# Design review: a helical minibinder against a PIN domain-containing protein

The surface at issue is a patch of helices, with strand and loop edges, on a PIN domain-containing protein from Cytophagales. The binder is a 74-residue minibinder that covers this patch. Every structure and binding effect described here comes from computation; nothing was measured at the bench.

Target sequence: MINRVVVDTNLWISFLITRKYSFLETLINSNKIKLLFSSELLTEFIEVAKRPKFKSYFNESDLDRILQFMKEFSELIEIQSDVHLCRDENDDFLINLCIDGNANYLLTGDHDLLSIGVINNTKIVSYGDFMEEMSLH

Starting binder sequence: DFDEYEREFKKVLEENLPGKPEKREEILRMFREAMKKAKSPGRRKLFKALYPLMIEFIKEGEFGFVFSLLSFLL

Predicted starting complex, target first:
């Protein structure tokens, strides 16, 4: 079974800055997960990445590398759903991406999203809890 | 549909990179190829979403971001 996984914007920023996403690479190369994205997610990622407080932590090569990783290992989902569940309406696109992409996991550190817990078949978890769960068999 | 995007992109590129015609030509070639590859509705929406960001980056002199976004779209 291949798990379909959405990574939230802030976690992508964390991966860009820390360069620590080899765990995901391992799962992808083992055919255990597939990543999902949308134009909304990518647009937000770029807009956040260009902010001065983040831009000083990575160079052009880092950005190119993570964008090529997303291009190679993510499926583009066209969001068509319009569900409104989040306290911050700016996060509703993540929920709708999960719905339209048939996601099994949404990875996030956002407490408001984590407090939702589950939407349809999507389990909303931290990256740390996800790593723990994927390591168990 | 994309004709106005190409015309604006070329104009903004010429205004912000006037002394480097070979670099402008390379960026414009990549832009045209990315437009050609945007066939499906989802890919066209993605291209349209990234287009204003590329325009902003050209105006800011952030050509590394422009290259990375175009490379992503190709």

The covered patch mixes greasy and charged ground. The target's Phe37, Leu42, Ile46, Leu63, Leu67 and Met70 offer apolar contact, while its Glu40, Lys50, Lys55 and Asp64 put charges among them. The binder meets this patch with its third and fourth helices and the loop between them. From helix 3, the binder's Leu46, Leu50, Leu53 and Phe57 rest on the target's apolar residues, and its Lys45 and Glu56 form salt bridges with the target's Glu40 and Lys50. From helix 4, the binder's Phe72 reaches widest, touching the target's Phe37, Leu42, Leu67, Met70 and Lys71.

Each step below is compared with the template, meaning the best design so far.

## Step 1: p.Phe65Ser and p.Leu69Ile

Applied to this binder, p.Phe65Ser together with p.Leu69Ile is predicted to be beneficial for binding the target, and the pair becomes the new template. Binder Phe65, at the start of helix 4, lies against the target's Lys55, Phe58 and Leu63; Ser65 only grazes the target's Glu60 and Leu63. One turn along, residue 69 rests on the target's Ile46 as either Leu or Ile. Nearby, binder Glu56 now also packs against the target's Lys50, the backbone of binder Gly64 hydrogen-bonds to the target's Glu60, and binder Ser68 hydrogen-bonds to the target's Asp64. These gains may offset the lost aromatic contact, but the pair does not show which swap matters.

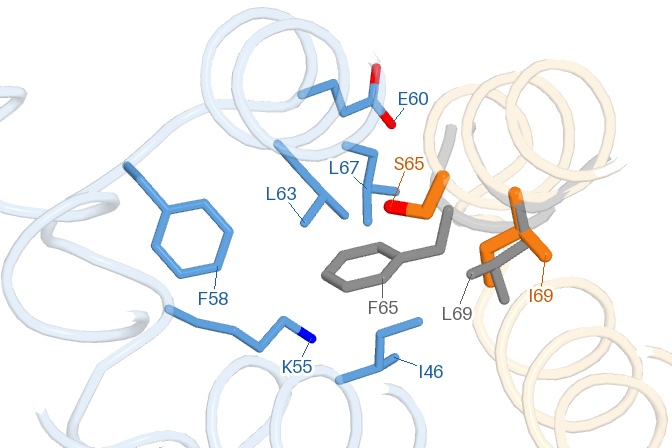
With the old side chains in gray, the new ones in orange and the target's residues in blue, p.Phe65Ser and p.Leu69Ile are shown near the target's Ile46, Lys55, Phe58, Glu60, Leu63 and Leu67. Each close-up shows one of several predicted models, with close polar atoms joined by dashes; a bond that most other predictions lack is treated as absent in the text.

## Step 2: p.Ser68Ala and p.Leu74Ile

Predicted binding strength for the p.Ser68Ala and p.Leu74Ile variant seems higher than for the template, so both swaps are carried forward. Binder residue 68 sits in helix 4 beside the target's Asp64. Ser68 both hydrogen-bonds to and packs against that residue; Ala68 keeps only the packing. Binder residue 74, at the chain's end, lightly brushes the target's Lys71 before and after. On paper a hydrogen bond is lost, so the contacts do not explain the gain, and neither swap can be credited alone.

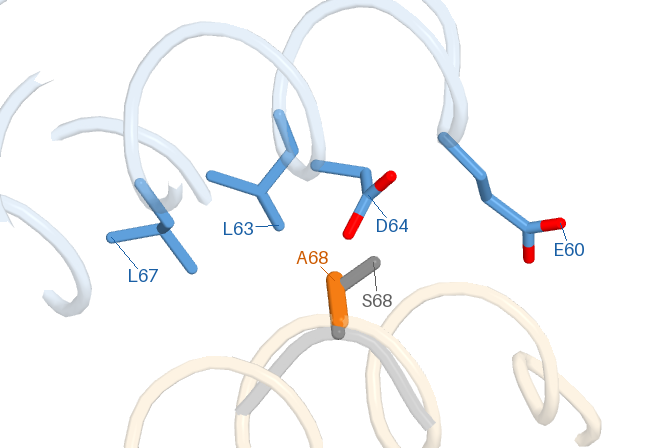
The swap p.Ser68Ala is shown beside the target's Glu60, Leu63, Asp64 and Leu67.

## Step 3: p.Gly42Gln and p.Leu53Glu

The variant with p.Gly42Gln and p.Leu53Glu shows strongly reduced predicted binding to the target, and the template stands. Binder Leu53, in the middle of helix 3, packs on the target's Thr43 and Ile46. Glu53 keeps Ile46 and gains a salt bridge with the target's Lys50, but it also brings a negative charge close to the target's Glu47. Binder Glu60 loses its own salt bridge with Lys50. At the other end of the helix, Gln42 packs on the target's Glu78, which Gly42 merely grazes. A likely reason for the drop is a charge placed where an apolar side chain had been, though the paired swap leaves this unproven.

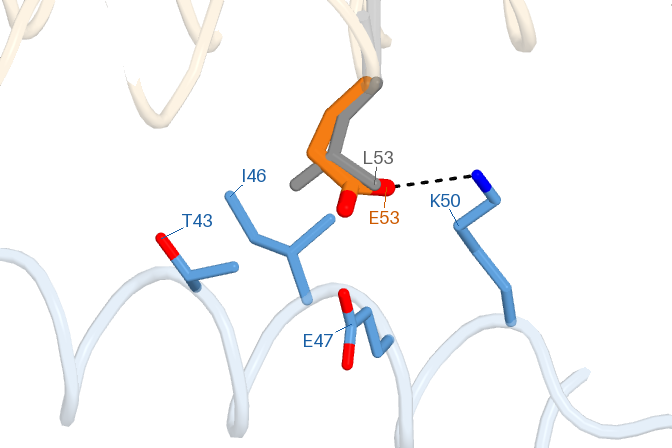
The swap p.Leu53Glu is shown facing the target's Thr43, Ile46, Glu47 and Lys50.

## Step 4: p.Leu53Phe and p.Phe63Tyr

The predicted affinity conferred by p.Leu53Phe with p.Phe63Tyr roughly equals that of the template, which is kept. Phe53 holds the contacts Leu53 makes with the target's Thr43 and Ile46, and extends to its Glu47 and Lys50. Binder residue 63, at the start of helix 4, touches the target's Glu60 only lightly as Phe or Tyr. The wider contact brings no predicted gain, but position 53 seems to accept a larger side chain when it stays apolar.

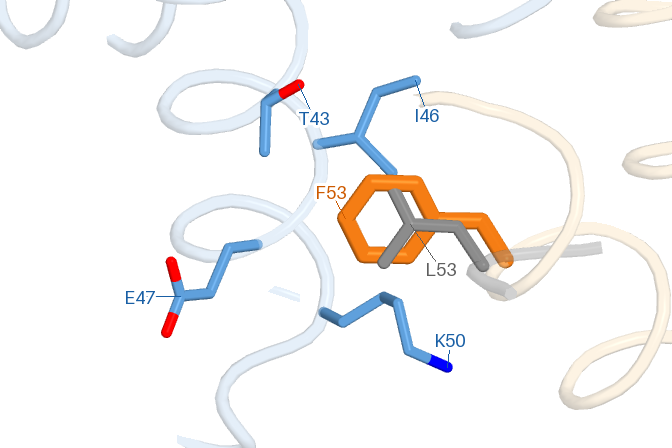
The swap p.Leu53Phe is shown against the target's Thr43, Ile46, Glu47 and Lys50.

## Step 5: p.Met35Lys

For binding to the target, p.Met35Lys is predicted to be strongly detrimental, and the template is unchanged. Binder residue 35 lies in helix 2, away from the interface, and makes no lasting contact with the target as Met or as Lys. The interface therefore cannot explain the result. One possibility is that Met35 helps hold the binder's own helices together, where a charged side chain would be poorly suited.

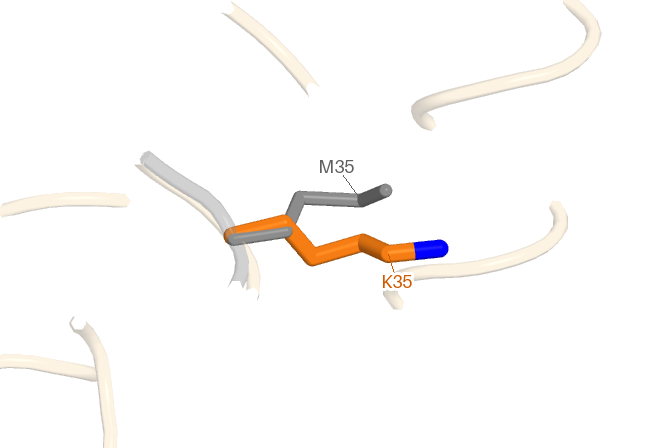
The swap p.Met35Lys is shown in helix 2 of the binder, with no target residue close enough to be drawn.

## Step 6: p.Lys45Asn and p.Ser65Thr

The p.Lys45Asn and p.Ser65Thr pair is predicted to spare affinity for the target, coming out about level with the template, which stays. Binder Lys45, in helix 3, gives up its salt bridge with the target's Glu40, and Asn45 instead hydrogen-bonds to the target's Glu78. Thr65 hydrogen-bonds to and packs on the target's Lys50, where Ser65 grazes Glu60 and Leu63. Around the same lysine, binder Glu62 gains a salt bridge while binder Glu56 and Glu60 lose theirs. The level result may reflect polar contacts being traded rather than added.

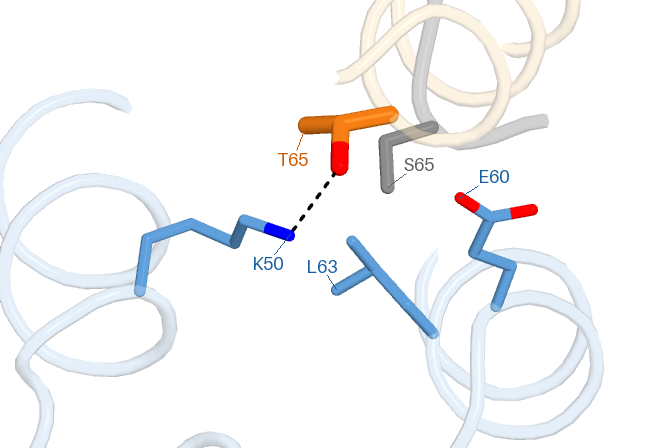
The swap p.Ser65Thr is shown near the target's Lys50, Glu60 and Leu63.

## Step 7: p.Ala68Phe

Applied to this binder, p.Ala68Phe is predicted to be highly detrimental to binding the target, and the template holds. Phe68 still packs on the target's Asp64 and adds its Glu60. Elsewhere, however, binder Leu46 loses its contact with the target's Phe37, and the backbone of binder Gly64 loses its hydrogen bond to the target's Glu60. This single swap suggests that the space beside Asp64 is too tight for a bulky ring.

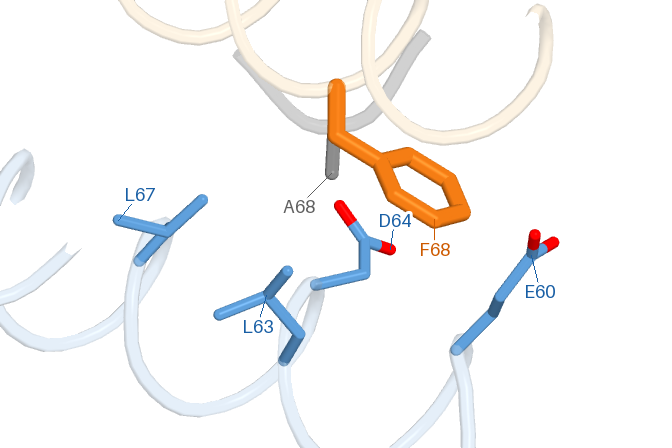
The swap p.Ala68Phe is shown beside the target's Glu60, Leu63, Asp64 and Leu67.

## Step 8: p.Leu53Met and p.Glu56Tyr

Predicted binding strength for the p.Leu53Met and p.Glu56Tyr variant seems far lower than for the template, which is retained. Binder Glu56, in helix 3, packs on the target's Lys50 and forms a salt bridge with it; Tyr56 keeps the packing alone. Binder Glu60 loses its salt bridge with the same lysine. Met53 packs on the target's Ile46, Glu47 and Lys50, giving up Thr43. Losing negative charge opposite Lys50 is a plausible cause, though Met53 may contribute.

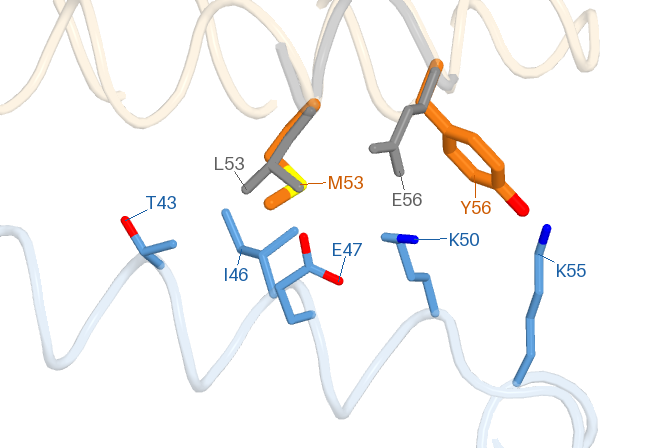
The swaps p.Leu53Met and p.Glu56Tyr are shown with the target's Thr43, Ile46, Glu47, Lys50 and Lys55.

## Step 9: p.Arg43Asn and p.Ile69Arg

The p.Arg43Asn and p.Ile69Arg variant shows markedly reduced predicted binding to the target, so the template remains. In the template, binder Ile69 packs on the target's Ile46 from helix 4, while binder Arg43, in helix 3, lightly touches the target's Leu76. With both swaps in place, the model no longer settles on a reliable placement, so the new contacts cannot be read. Replacing an apolar side chain with a charged one against Ile46 is the likelier problem, but the pair does not isolate it.

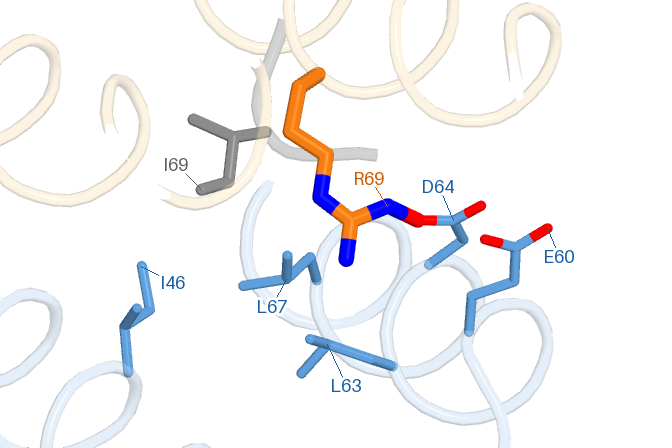
The swap p.Ile69Arg is shown near the target's Ile46, Glu60, Leu63, Asp64 and Leu67.

## Step 10: p.Ala68Ser and p.Phe72Leu

The predicted affinity conferred by p.Ala68Ser with p.Phe72Leu trails that of the template by a wide margin, and the template is kept. Binder Phe72, near the end of helix 4, covers the target's Phe37, Leu42, Leu67, Met70 and Lys71, while binder Ala68 packs on its Asp64. Here too the variant's placement is unreliable, so there are no new contacts to compare. Leu72 is smaller and lacks the aromatic ring, which may leave that broad apolar area poorly filled; the share due to Ser68 is unknown.

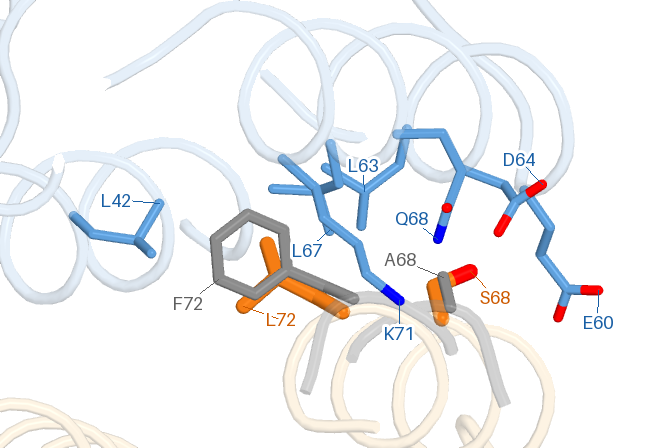
The swaps p.Phe72Leu and p.Ala68Ser are shown with the target's Leu42, Glu60, Leu63, Asp64, Leu67, Gln68 and Lys71.

## Step 11: p.Glu56Trp

For binding to the target, p.Glu56Trp is predicted to be strongly detrimental, and the template does not change. Binder Glu56 packs on the target's Lys50 and pairs with its charge. Trp56 has no negative charge to offer, and the model gives no dependable placement for the variant. As a lone swap, it supports the inference that the acidic side chain matters here.

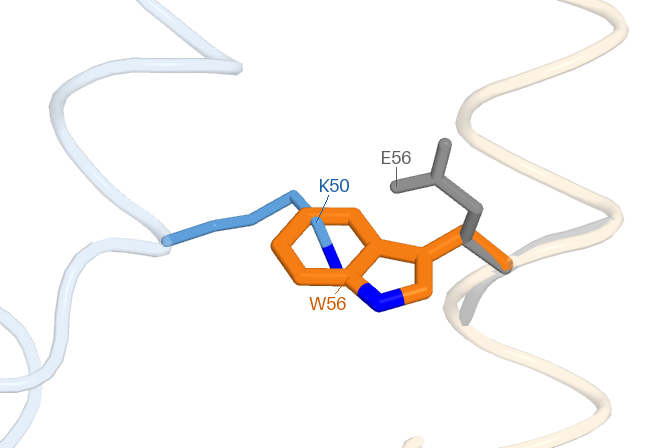
The swap p.Glu56Trp, laid onto the earlier design's pose, is shown beside the target's Lys50.

## Step 12: p.Arg43Glu and p.Ser65Phe

The p.Arg43Glu and p.Ser65Phe pair is predicted to spare affinity for the target, landing about even with the template, which stays in place. Phe65 packs on the target's Ala49, Lys50, Lys55, Phe58 and Leu63, far more than Ser65 touches. Binder residue 43 skims the target's Leu76 as Arg or Glu. The backbone of binder Ser71 gains a hydrogen bond to the target's Gln68, while that of binder Gly64 loses its bond to Glu60. The added aromatic contact may be balanced by losses elsewhere, so more contact at position 65 need not mean tighter predicted binding.

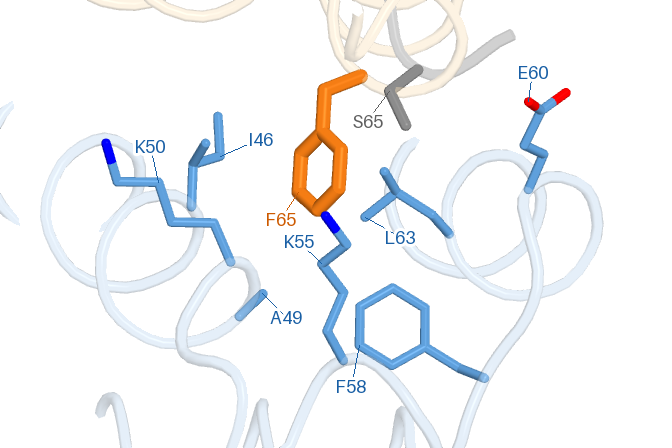
The swap p.Ser65Phe is shown among the target's Ile46, Ala49, Lys50, Lys55, Phe58, Glu60 and Leu63.

## Step 13: p.Lys45Arg and p.Leu46Ile

Applied to this binder, p.Lys45Arg with p.Leu46Ile is predicted to be severely detrimental to binding the target, leaving the template as it was. Arg45 packs on the target's Ser39 and forms a salt bridge with its Glu78 instead of Glu40. Binder Leu46, also in helix 3, packs on the target's Phe37 and Ser39; Ile46 keeps Ser39, loses Phe37 and gains Leu76. Binder Leu53 also loses the target's Thr43, and binder Phe72 loses its Met70. Positive charge is kept at position 45, so the changed apolar shape at 46 may matter more, but the two swaps were not separated.

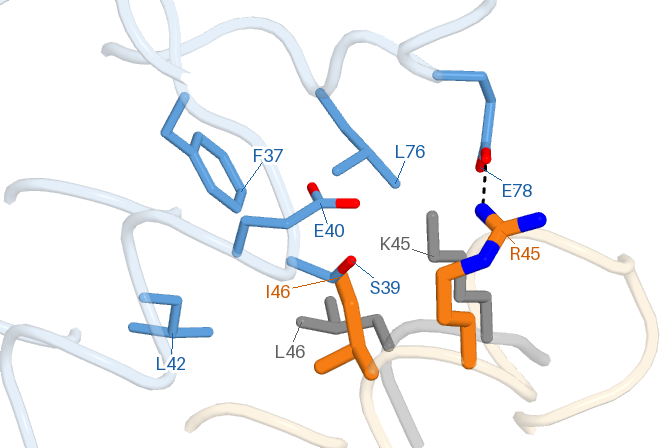
The swaps p.Leu46Ile and p.Lys45Arg are shown near the target's Phe37, Ser39, Glu40, Leu42, Leu76 and Glu78.

## Step 14: p.Ser71Arg

Predicted binding strength for the p.Ser71Arg variant seems higher than for the template, and Arg71 is carried forward. Binder Ser71, late in helix 4, hydrogen-bonds to the target's Gln68, and its backbone bonds to the target's Lys71. Arg71 retains both, packs on Gln68, adds a backbone hydrogen bond to it, and forms a salt bridge with the target's Asp64. Opposite charges meeting at Asp64 are the likely source of the gain, and here a single swap earns the credit.

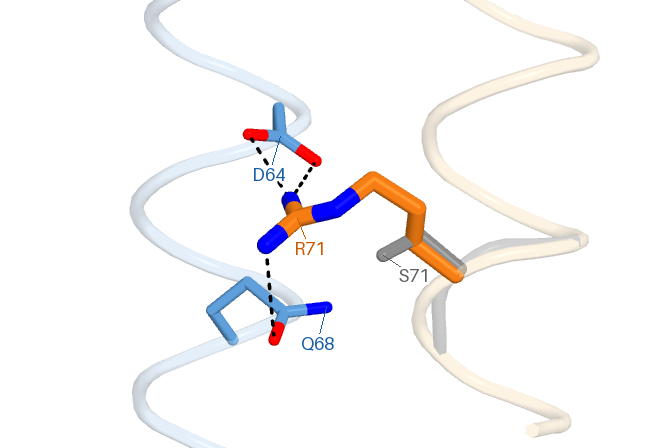
The swap p.Ser71Arg is shown beside the target's Asp64 and Gln68.

## Step 15: p.Leu46Phe

The p.Leu46Phe variant shows greatly reduced predicted binding to the target, and the template is kept. Phe46 packs on the target's Ser38, Ser39, Leu42 and Leu76, but gives up the contact Leu46 makes with Phe37. Binder Phe72 loses the target's Met70, and the backbone of binder Gly64 loses its hydrogen bond to Glu60. The ring is probably too large for this spot, even though it touches more residues.

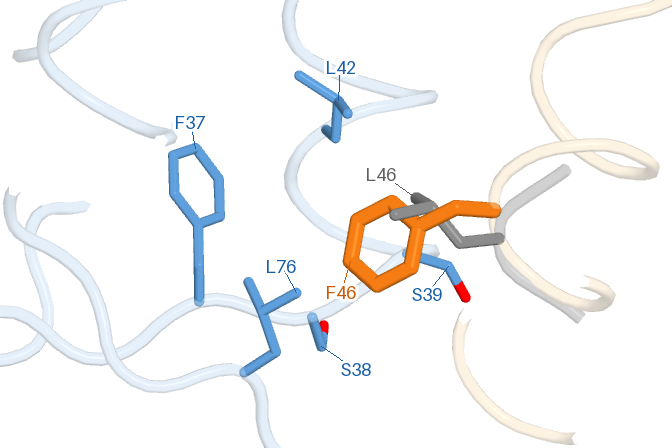
The swap p.Leu46Phe is shown against the target's Phe37, Ser38, Ser39, Leu42 and Leu76.

## Step 16: p.Lys48Ile and p.Phe57Tyr

The predicted affinity conferred by p.Lys48Ile with p.Phe57Tyr about equals that of the template, which is not replaced. Binder residue 57, in helix 3, packs on the target's Ile46 and Lys50 as Phe or Tyr. Binder residue 48 has no lasting contact with the target in either form. Tyr keeps the aromatic ring, which probably explains why the contacts at 57 survive.

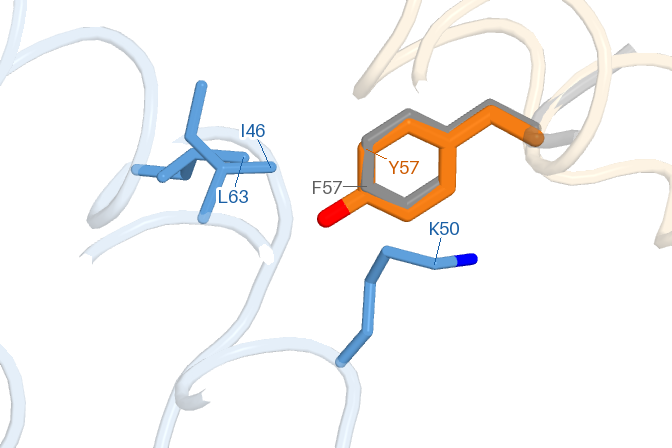
The swap p.Phe57Tyr is shown near the target's Ile46, Lys50 and Leu63.

## The resulting design

The best design overall is the template set at step 14. It carries Ser65, Ala68, Ile69, Arg71 and Ile74, and it is predicted to bind far better than the starting design.

Final binder sequence: DFDEYEREFKKVLEENLPGKPEKREEILRMFREAMKKAKSPGRRKLFKALYPLMIEFIKEGEFGSVFAILRFLI

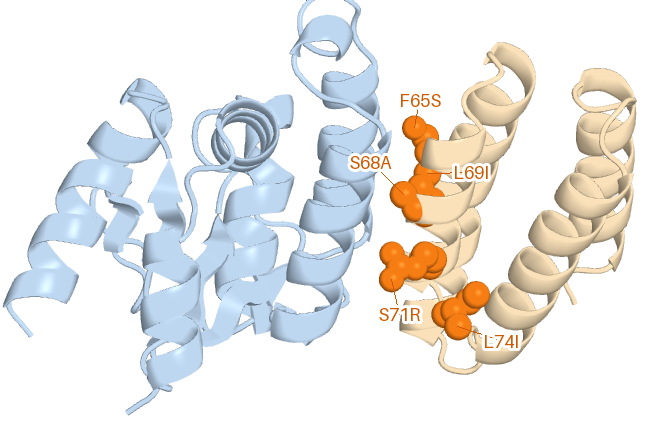
The whole final complex is shown with the target in pale blue, the binder in pale orange and the side chains that differ from the start as orange spheres.

## What this target wants from a binder

The predictions favor an apolar core bordered by well-placed charges. On helix 3, position 46 favors Leu: Phe alone is predicted to be much worse, and Ile fares badly alongside Arg45. Position 53 favors an apolar side chain. Leu and Phe both serve, Glu looks unsuitable, and Met remains unresolved because it was tried only with Tyr56. Position 57 accepts Phe or Tyr.

On helix 4, keep position 69 apolar against the target's Ile46, and keep Phe72 over its broad apolar patch; the evidence against Arg69 and Leu72 comes from paired swaps. Position 68 needs a small side chain. Phe is predicted to be far too costly there, while the preference for Ala over Ser rests on pairs.

For charge, keep Glu56 facing the target's Lys50, and place Arg71 where it can meet Asp64. Lys45 pairs with the target's Glu40, yet Asn45 is tolerated alongside Thr65, so that salt bridge may not be essential.

Position 65 is permissive: Ser, Thr and Phe perform similarly in later pairings. Avoid bulk at 46 and 68, avoid negative charge at 53 near the target's Glu47, and do not treat added contacts as proof of a gain. Finally, leave Met35 alone: it makes no lasting contact with the target, yet replacing it with Lys is predicted to cost a great deal.